# Fitting a minibinder to the strands and loops of a UPF0235 protein

How does a small protein grip a surface that is partly greasy and partly polar? The site on UPF0235 protein CMM34_02540, from a Rhodospirillaceae bacterium, mixed hydrophobic and charged side chains with loops whose backbone was open to hydrogen bonding. Covering such a surface displaces water, and buried polar groups generally need new partners.

The target sequence was: MKNRPFTPIRDGILLDVRATANSSRVGLFGIYVDDHSNRSLRIAVQAPATKGDANKAIIKQLSKICGVPPSRITLIVGGTSRNKHFQVVGDPIALTQAFNLAVSSEFAIAERVAE

The starting minibinder, 94 residues long, was: EEEEEGEEGTEEGDRRYSRKMRRVKRVFYRVRRAFRAEGITSAEAVEEMRDKKVKELTAKELRKEGFKNEKDIKNAVIYIGHQFAREALEEAEQ

Structure prediction before any mutation:
């Protein structure tokens, strides 16, 4: 994949998310590609889109995926948008590997359906 | 206290995000132009953006673009620094 929804940085990763609140679906469910070919993780949560509830739920889902506590995950841009950018503190190699595995599993499913 | 309040993931929120990000992008390119004028590459800019004086200059540019909320400014500075990291990775993949 040419662009990934995560970027290793010195103390962790920058993570790009396209969020869906009030969903019966929970967790990572695909990749969103915008008009400029930027890629984001599609994350769904059941929590309502009210005053941080969805954002907190998204952080919990990201925490599960990459194995770091929610306190290591900070929403830096997009609090009221479906487009959100998170900073995750941790080992960049381990974090990248965790998200690569999650994306590869979801991407493989999507490729098979698109056949 | 939480200046970016409201529903999380609304169409209005997306429009605000788009307007904000257009302004952030303009600041990013001004900062990048300044770095390039000094011979600083995108990879070196990643480290430069950790410096307090560089952060303060970037924040000043964001205020010129109409940013008023200090938390938004701080987060936009962080985001701009990450864009240099993204750019450096793209250049390395050439």
């Amino acid at each position: 994949m040419k662009n990934r929804p995560f970027t290793p940085i010195r103390d962790g990763i920058l993570l790009d998310v396209r969020a869906t609140a009030n969903s019966s679906r929970v967790g990572l469910f695909g990749i969103y590609v915008d008009d400029h070919s930027n890629r984001s993780l599609r994350i769904a949560v059941q929590a309502p889109a009210t005053k941080g509830d969805a954002n907190k739920a998204i952080i919990k889902q990201l925490s599960k995926i990459c194995g770091v506590p929610p306190s290591r995950i900070t929403l830096i841009v997009g609090g009221t948008s479906r487009n959100k950018h998170f900073q995750v503190v941790g080992d960049p190699i381990a974090l990248t590997q965790a998200f690569n595995l999650a994306v590869s599993s979801e991407f493989a499913i999507a490729e098979r359906v698109a056949e | 206290e939480e200046e970016e309040e409201g529903e999380e993931g609304t169409e209005e929120g997306d429009r605000r995000y788009s307007r904000k990000m257009r302004r952030v992008k303009r600041v990013f390119y001004r900062v990048r132009r300044a770095f390039r004028a000094e011979g600083i590459t995108s990879a070196e800019a990643v480290e430069e953006m950790r410096d307090k004086k560089v952060k303060e200059l970037t924040a000043k540019e964001l205020r010129k673009e109409g940013f008023k909320n200090e938390k938004d400014i701080k987060n936009a500075v962080i985001y701009i620094g990450h864009q240099f990291a993204r750019e450096a990775l793209e250049e390395a993949e050439q």

All structures and binding effects described here were predicted by computation, and none was measured. At each step, a script mutated the best design so far, called the working design, and the variant was compared with it.

## Step 1: E5L

E5L was predicted to be harmless, though no improvement. The binder's Glu5, in a loop, had only grazed target Thr80, and leucine found no lasting partner. The starting sequence remained the working design.

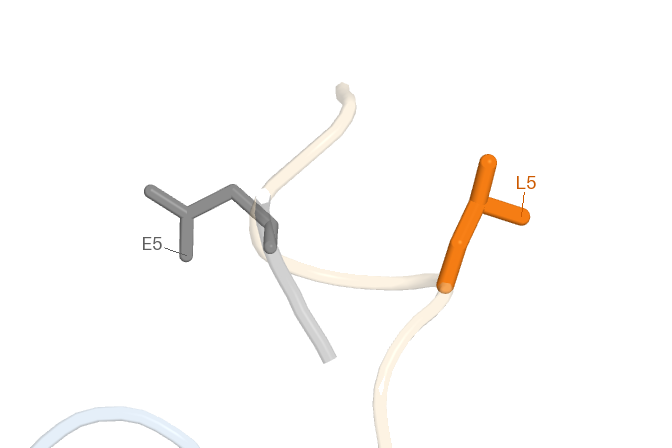
E5L is shown with the old binder laid onto the new pose, the old side chain gray and the new one orange; target residues, blue in close-ups, are too distant to appear. These views use one predicted model apiece and draw its polar contacts as dashes; the text counts only contacts that most of the models share.

## Step 2: E8L and D14Q

Together, E8L and D14Q gave a poorer predicted binder and were dropped. The binder's loop residue Glu8 had hydrogen-bonded to target Asn55 and the backbone of Gly52, Asp53 and Ala54. Leucine packed nearby but could not make those bonds. In the binder's first helix, Gln14 kept a hydrogen bond to target Ser81 but lost the salt bridge to Arg82. Either missing carboxylate could have been responsible.

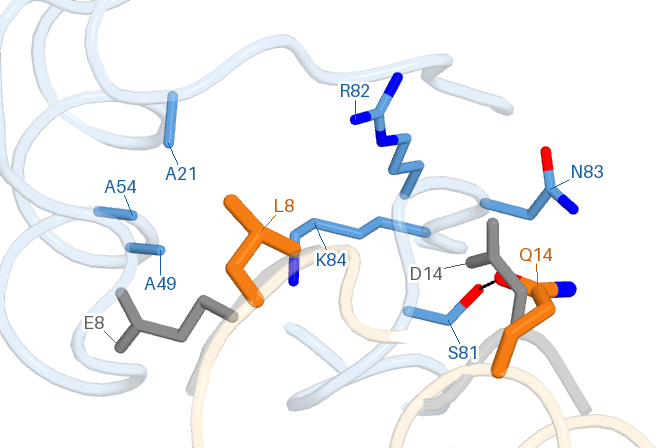
E8L and D14Q are shown with target residues including Ala49, Ala54, Ser81 and Arg82.

## Step 3: G13D and R86Q

G13D with R86Q came out far behind in the prediction and was discarded. Gly13, in the binder's first helix, had lightly touched target Thr80 and Ser81, while Arg86, in its fourth helix, had formed a salt bridge with target Asp16. The variant could not be placed reliably, so crowding at position 13 and loss of the charge pair remained only possible explanations.

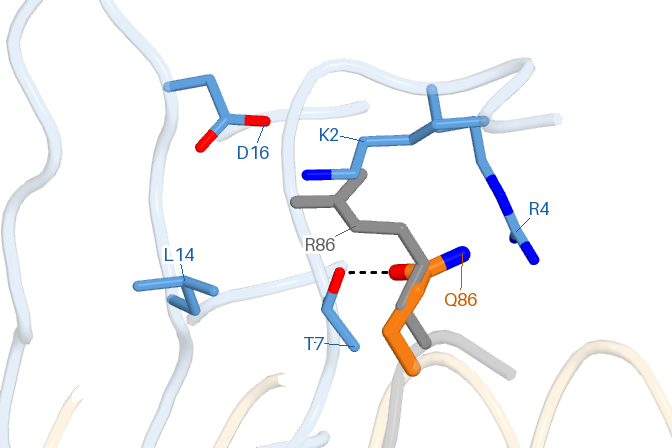
R86Q is shown with target residues including Thr7, Leu14 and Asp16.

## Step 4: M21F

M21F was expected to hurt badly and was not kept. Met21, in the binder's first helix, had just reached target Val77. A rigid ring may have been too bulky there, but no dependable model of the complex emerged to show it.

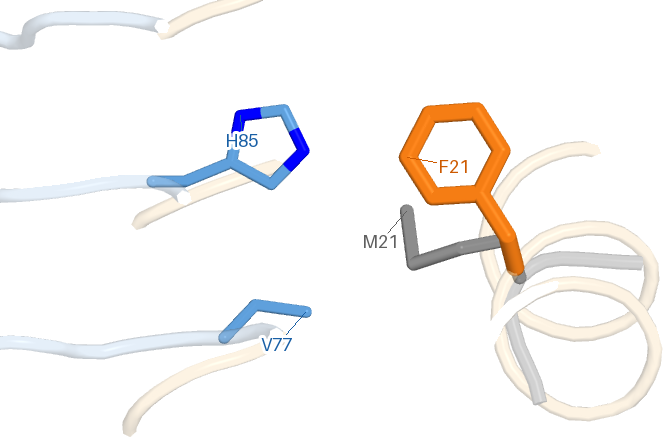
M21F appears beside target Val77 and His85.

## Step 5: E7R

E7R came out level in the prediction, leaving the working design unchanged. The binder's loop residue Glu7 had brushed target Ala49 and Thr80, and arginine held no steady contact, which suggested that charge mattered little here.

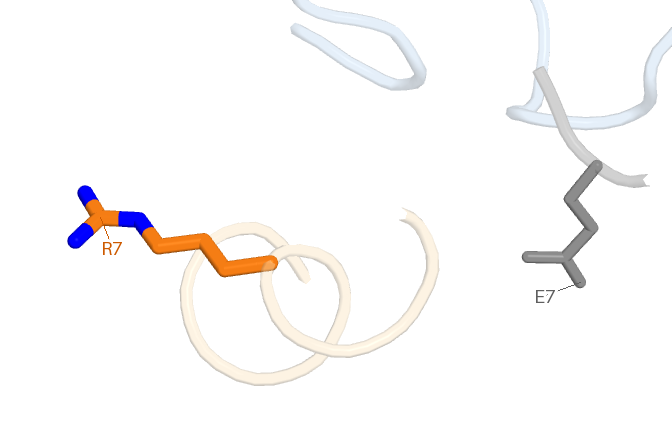
E7R is shown with the old binder laid onto the new pose and no target residue in range.

## Step 6: D14Y

D14Y was predicted to be very harmful and was rejected. The binder's Asp14 had hydrogen-bonded to target Ser81 and the backbone of Arg82, and paired with that arginine's charge. With tyrosine, the binding arrangement became uncertain. A short, acidic side chain probably suited this polar spot better than a large, neutral ring.

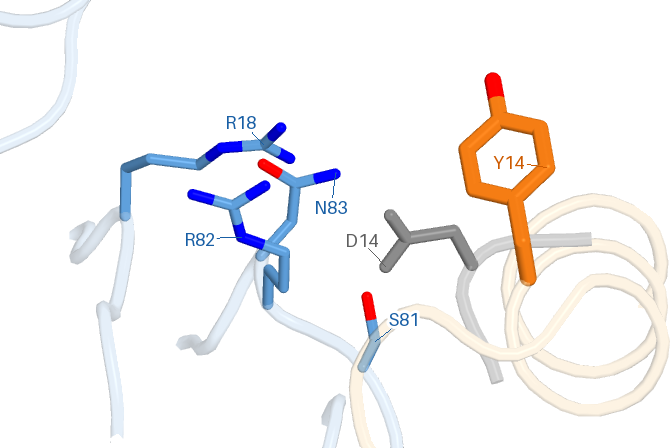
D14Y is shown with target Arg18, Ser81, Arg82 and Asn83.

## Step 7: E4L

E4L was expected neither to help nor to hurt, and was not adopted. This binder loop position merely traded a glancing contact with target Thr80 for one with Lys51.

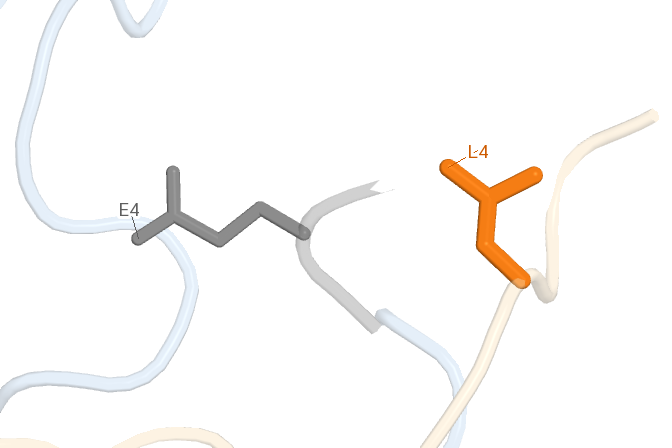
E4L is shown with the old binder overlaid on the new pose and no target residue near enough to draw.

## Step 8: G9M

G9M made a better predicted binder and entered the working design. The binder's loop residue Gly9 had offered a backbone hydrogen bond to target Thr80. Methionine gave that up but nestled against target Ala19, Ala21, Ala49, Arg82 and Lys84. Its flexible, nonpolar chain apparently filled space among the alanine methyl groups and the hydrocarbon stems of the basic residues.

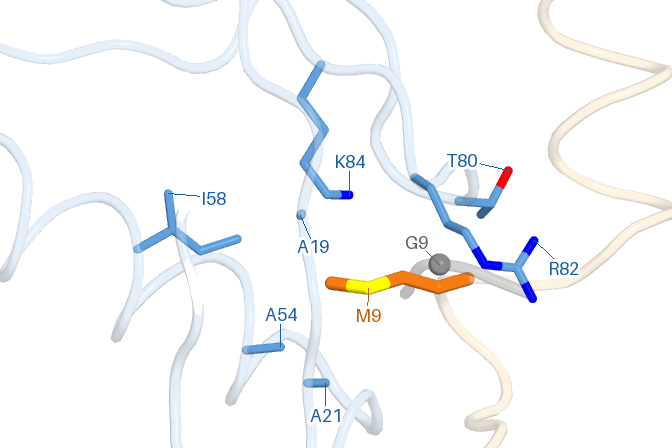
G9M is shown among target residues including Ala19, Ala21, Arg82 and Lys84.

## Step 9: R16Y and Y79D

The pair R16Y and Y79D came out behind in the prediction and was set aside. In the binder's first helix, position 16 lost only a faint touch on target Thr80. In its fourth helix, Tyr79 had rested on target Ile76 and His85, whereas aspartate met Val77 and hydrogen-bonded to His85. Putting a charge beside hydrophobic strand residues may have been costly, although a salt bridge from binder Glu93 to target Arg4 also vanished.

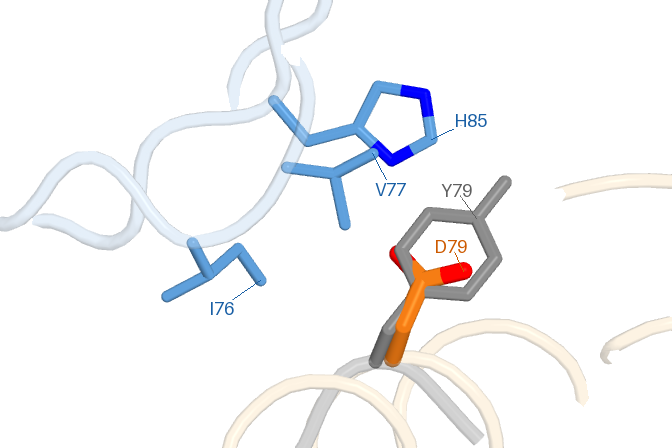
Y79D appears with target Ile76, Val77 and His85.

## Step 10: D14Y and H82W

Combining D14Y and H82W produced a far poorer predicted binder, which was discarded. His82, in the binder's fourth helix, had contacted target Ile9, Leu14 and Gln87, but the variant had no trustworthy placement. Because D14Y alone had already been very harmful in the prediction, this said little about tryptophan.

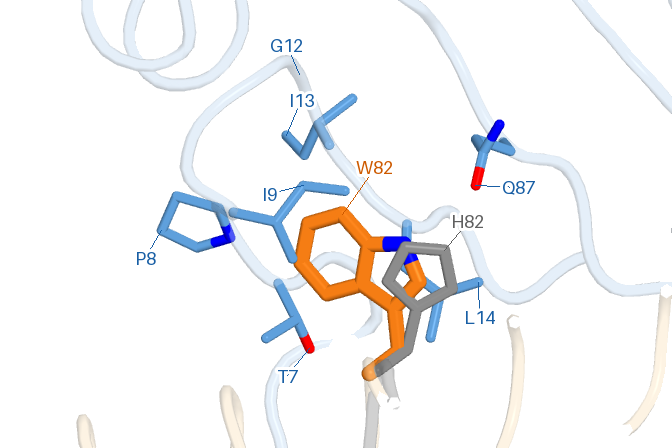
H82W is shown laid onto the earlier design's pose, with target residues including Ile9, Leu14 and Gln87.

## Step 11: K20T

K20T left the prediction essentially unchanged and was not retained. Neither side chain at this position in the binder's first helix engaged the target steadily. Elsewhere, binder Gly6 gained a backbone hydrogen bond to target Lys51, while binder Glu93 lost its salt bridge to target Arg4.

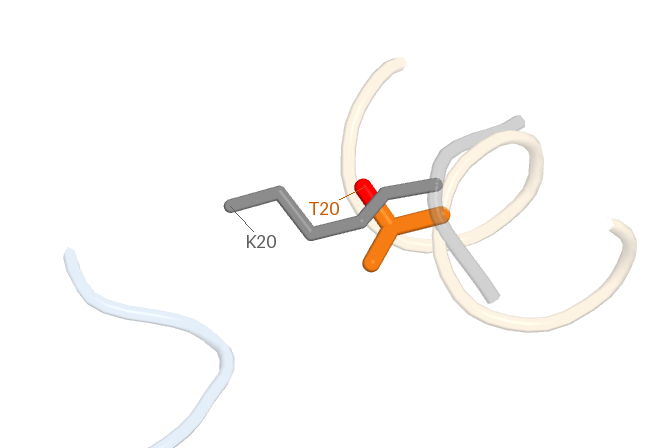
K20T is shown with no target residue close enough to draw.

## Step 12: S42P and H82F

S42P with H82F came out far ahead in the prediction, and both joined G9M in the working design. Binder Phe82 gave up histidine's hydrogen bond to target Gln87, kept the packing against Ile9, Leu14 and Gln87, and extended it to Thr7 and Ile13. A nonpolar ring plausibly suited this largely hydrophobic patch.

Position 42 had no lasting target contact before or after, but proline might have steadied the binder's second helix, where Glu47 now packed against target Arg10. Neither mutation was tried alone, so the credit belonged to the pair.

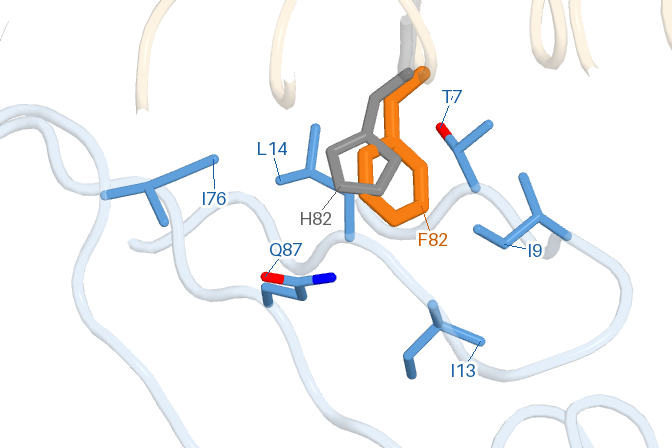
H82F is shown with target Thr7, Ile9, Ile13, Leu14, Ile76 and Gln87.

## Step 13: R16Y

On its own, R16Y was predicted to be harmless, but brought no gain and was left out. The binder's Arg16 had by now formed a hydrogen bond to target Thr80, which tyrosine only skimmed. That bond seemed dispensable, making Y79D the likelier cause in step 9, although the working design had since changed.

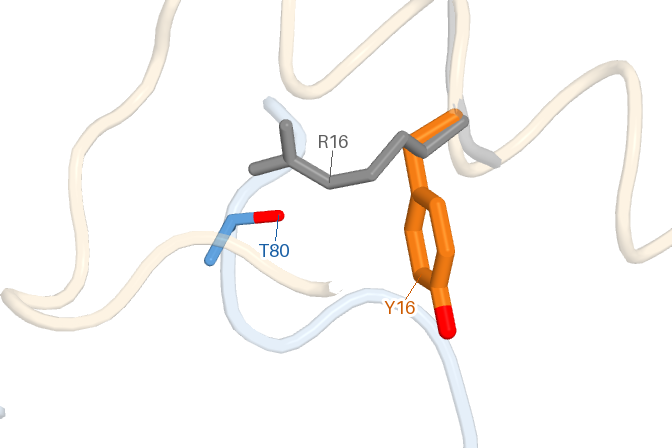
R16Y appears beside target Thr80.

## Step 14: Y17H

Y17H was expected to hurt, so tyrosine stayed. From the binder's first helix, Tyr17 had lain across target Val77, Ser81, Asn83 and His85, hydrogen-bonding to the last. Histidine kept only the Val77 and Ser81 contacts, presumably because of its shorter reach. Binder Glu8 also lost some bonds to the target backbone.

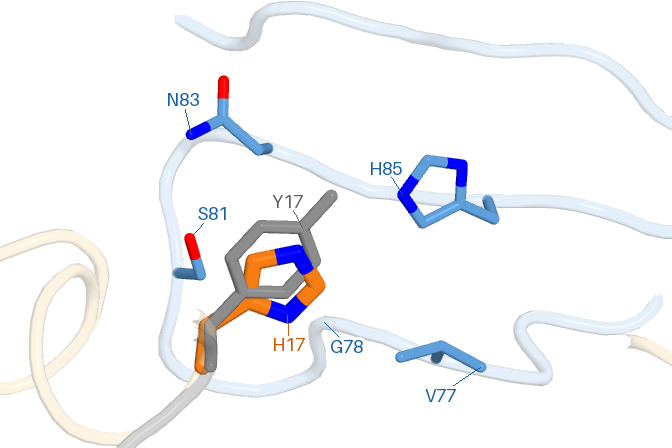
Y17H is shown with target Val77, Gly78, Ser81, Asn83 and His85.

## Step 15: Y17N and F82N

Y17N and F82N together were predicted to be very harmful and were rejected. Binder Asn17 touched only target Ser81. Binder Asn82 hydrogen-bonded to target His85 and Gln87, but its packing shrank to Leu14, and binder Glu8 lost contacts too. New polar bonds apparently could not make up for the missing rings, though each mutation's share was unknown.

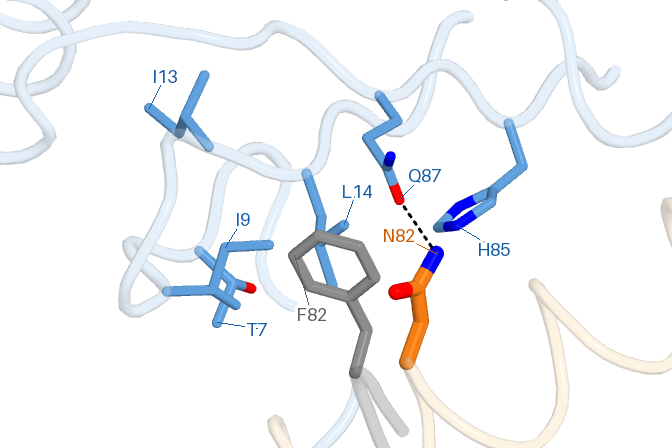
F82N is shown with target residues including Leu14, His85 and Gln87.

## Step 16: E3S

With E3S, the design was neither a better nor a poorer predicted binder, and glutamate stayed. This binder loop position had no stable contact with the target in either form.

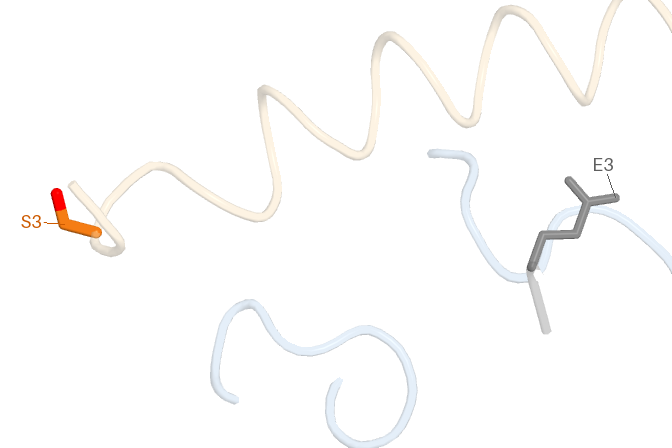
E3S is shown with the old binder laid onto the new pose and no target residue nearby.

## Step 17: G6V and M9G

G6V plus M9G came out behind in the prediction and was not carried forward. Binder Val6 leaned on target Thr80 in place of glycine's backbone bond to Lys51. Removing binder Met9 gave up the packing around target Ala19, Ala21 and Ala49, and its neighbor Glu8 lost contacts as well. This agreed with step 8, although valine could have contributed.

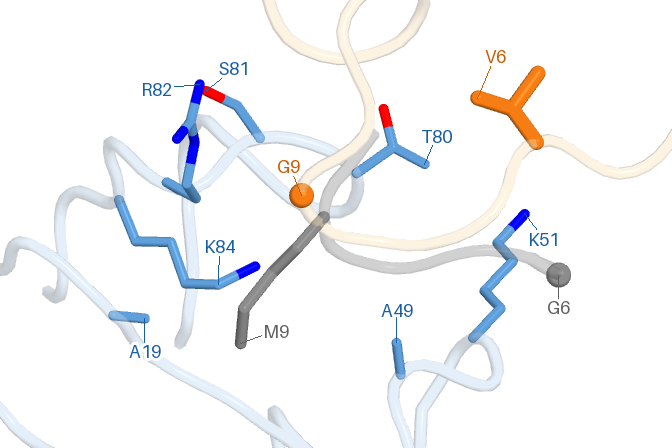
M9G and G6V are shown with target residues including Ala19, Ala49, Lys51 and Thr80.

## Step 18: K20I and N75D

K20I and N75D were jointly predicted to be harmless, without displacing the working design. Binder position 20 lost a marginal touch on target Val77. In the binder's fourth helix, Asp75 packed against target Ile76, as the similarly shaped asparagine had.

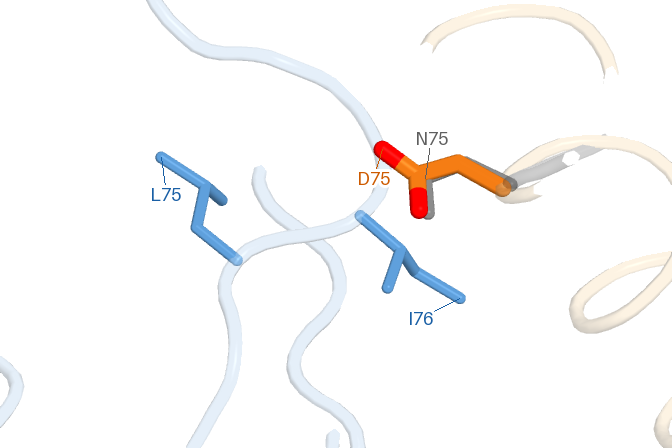
N75D appears with target Leu75 and Ile76.

## Step 19: E7Q and V46Y

E7Q with V46Y yielded a far poorer predicted binder and was dropped. Binder Gln7 kept the same faint contacts with target Ala49, Thr50 and Thr80. In the binder's second helix, Tyr46 pressed on target Ile9, which valine had scarcely reached, while binder Glu47 stopped packing against target Arg10. The larger ring may have disturbed the fit, but the contacts did not explain so large a change.

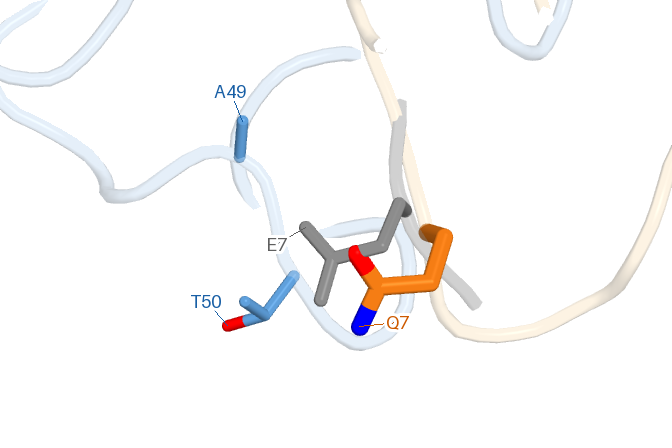
E7Q is shown beside target Ala49 and Thr50.

## The resulting design: G9M, S42P and H82F

The best design overall came from step 12. It was a far better predicted binder than the starting design, with a confidently modelled interface.

Its sequence was: EEEEEGEEMTEEGDRRYSRKMRRVKRVFYRVRRAFRAEGITPAEAVEEMRDKKVKELTAKELRKEGFKNEKDIKNAVIYIGFQFAREALEEAEQ

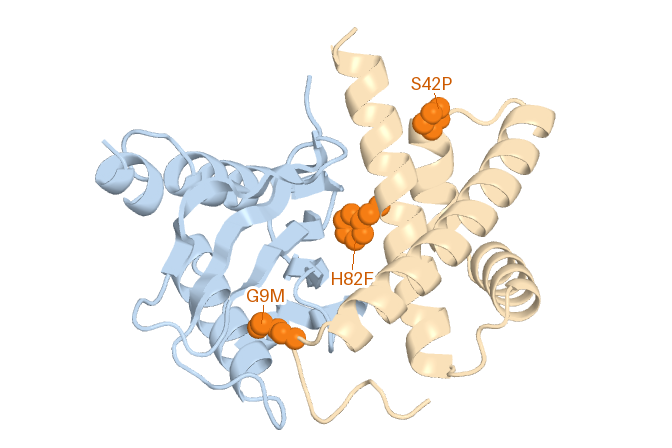
The whole final complex is shown with the target pale blue, the binder pale orange and the side chains changed by G9M, S42P and H82F as orange spheres.

## What this target wanted from a binder

Around the target's loops, the predictions favored polar anchors beside nonpolar packing. The binder's Glu8 offered a carboxylate to the target backbone around Gly52 to Asn55, and its Asp14 paired with target Arg82. Binder Met9 supplied a flexible hydrophobic chain near target Ala19 and Ala21, while binder Gly6 and Thr10 added backbone hydrogen bonds.

Over the target's strands, the predictions favored aromatic binder residues: Tyr17 reaching target His85, Tyr79 beside that same histidine, and Phe82 covering target Ile9 and Leu14. The evidence for binder positions 8, 79 and 82 came only from paired mutations, and Phe82 arrived with Pro42. The binder's Glu47, Arg50 and Arg86 supplied complementary charges for target Arg10, Asp11 and Asp16, though none was tested alone.

The predictions argued against tyrosine at binder position 14, phenylalanine at 21 and shorter side chains at 17. Paired mutations also cautioned against aspartate at 13 or 79, asparagine at 82 and tyrosine at 46. The single changes at 3, 4, 5, 7, 16 and 20 made little difference, but as Met21 illustrated, light contact did not guarantee that a position was free to change.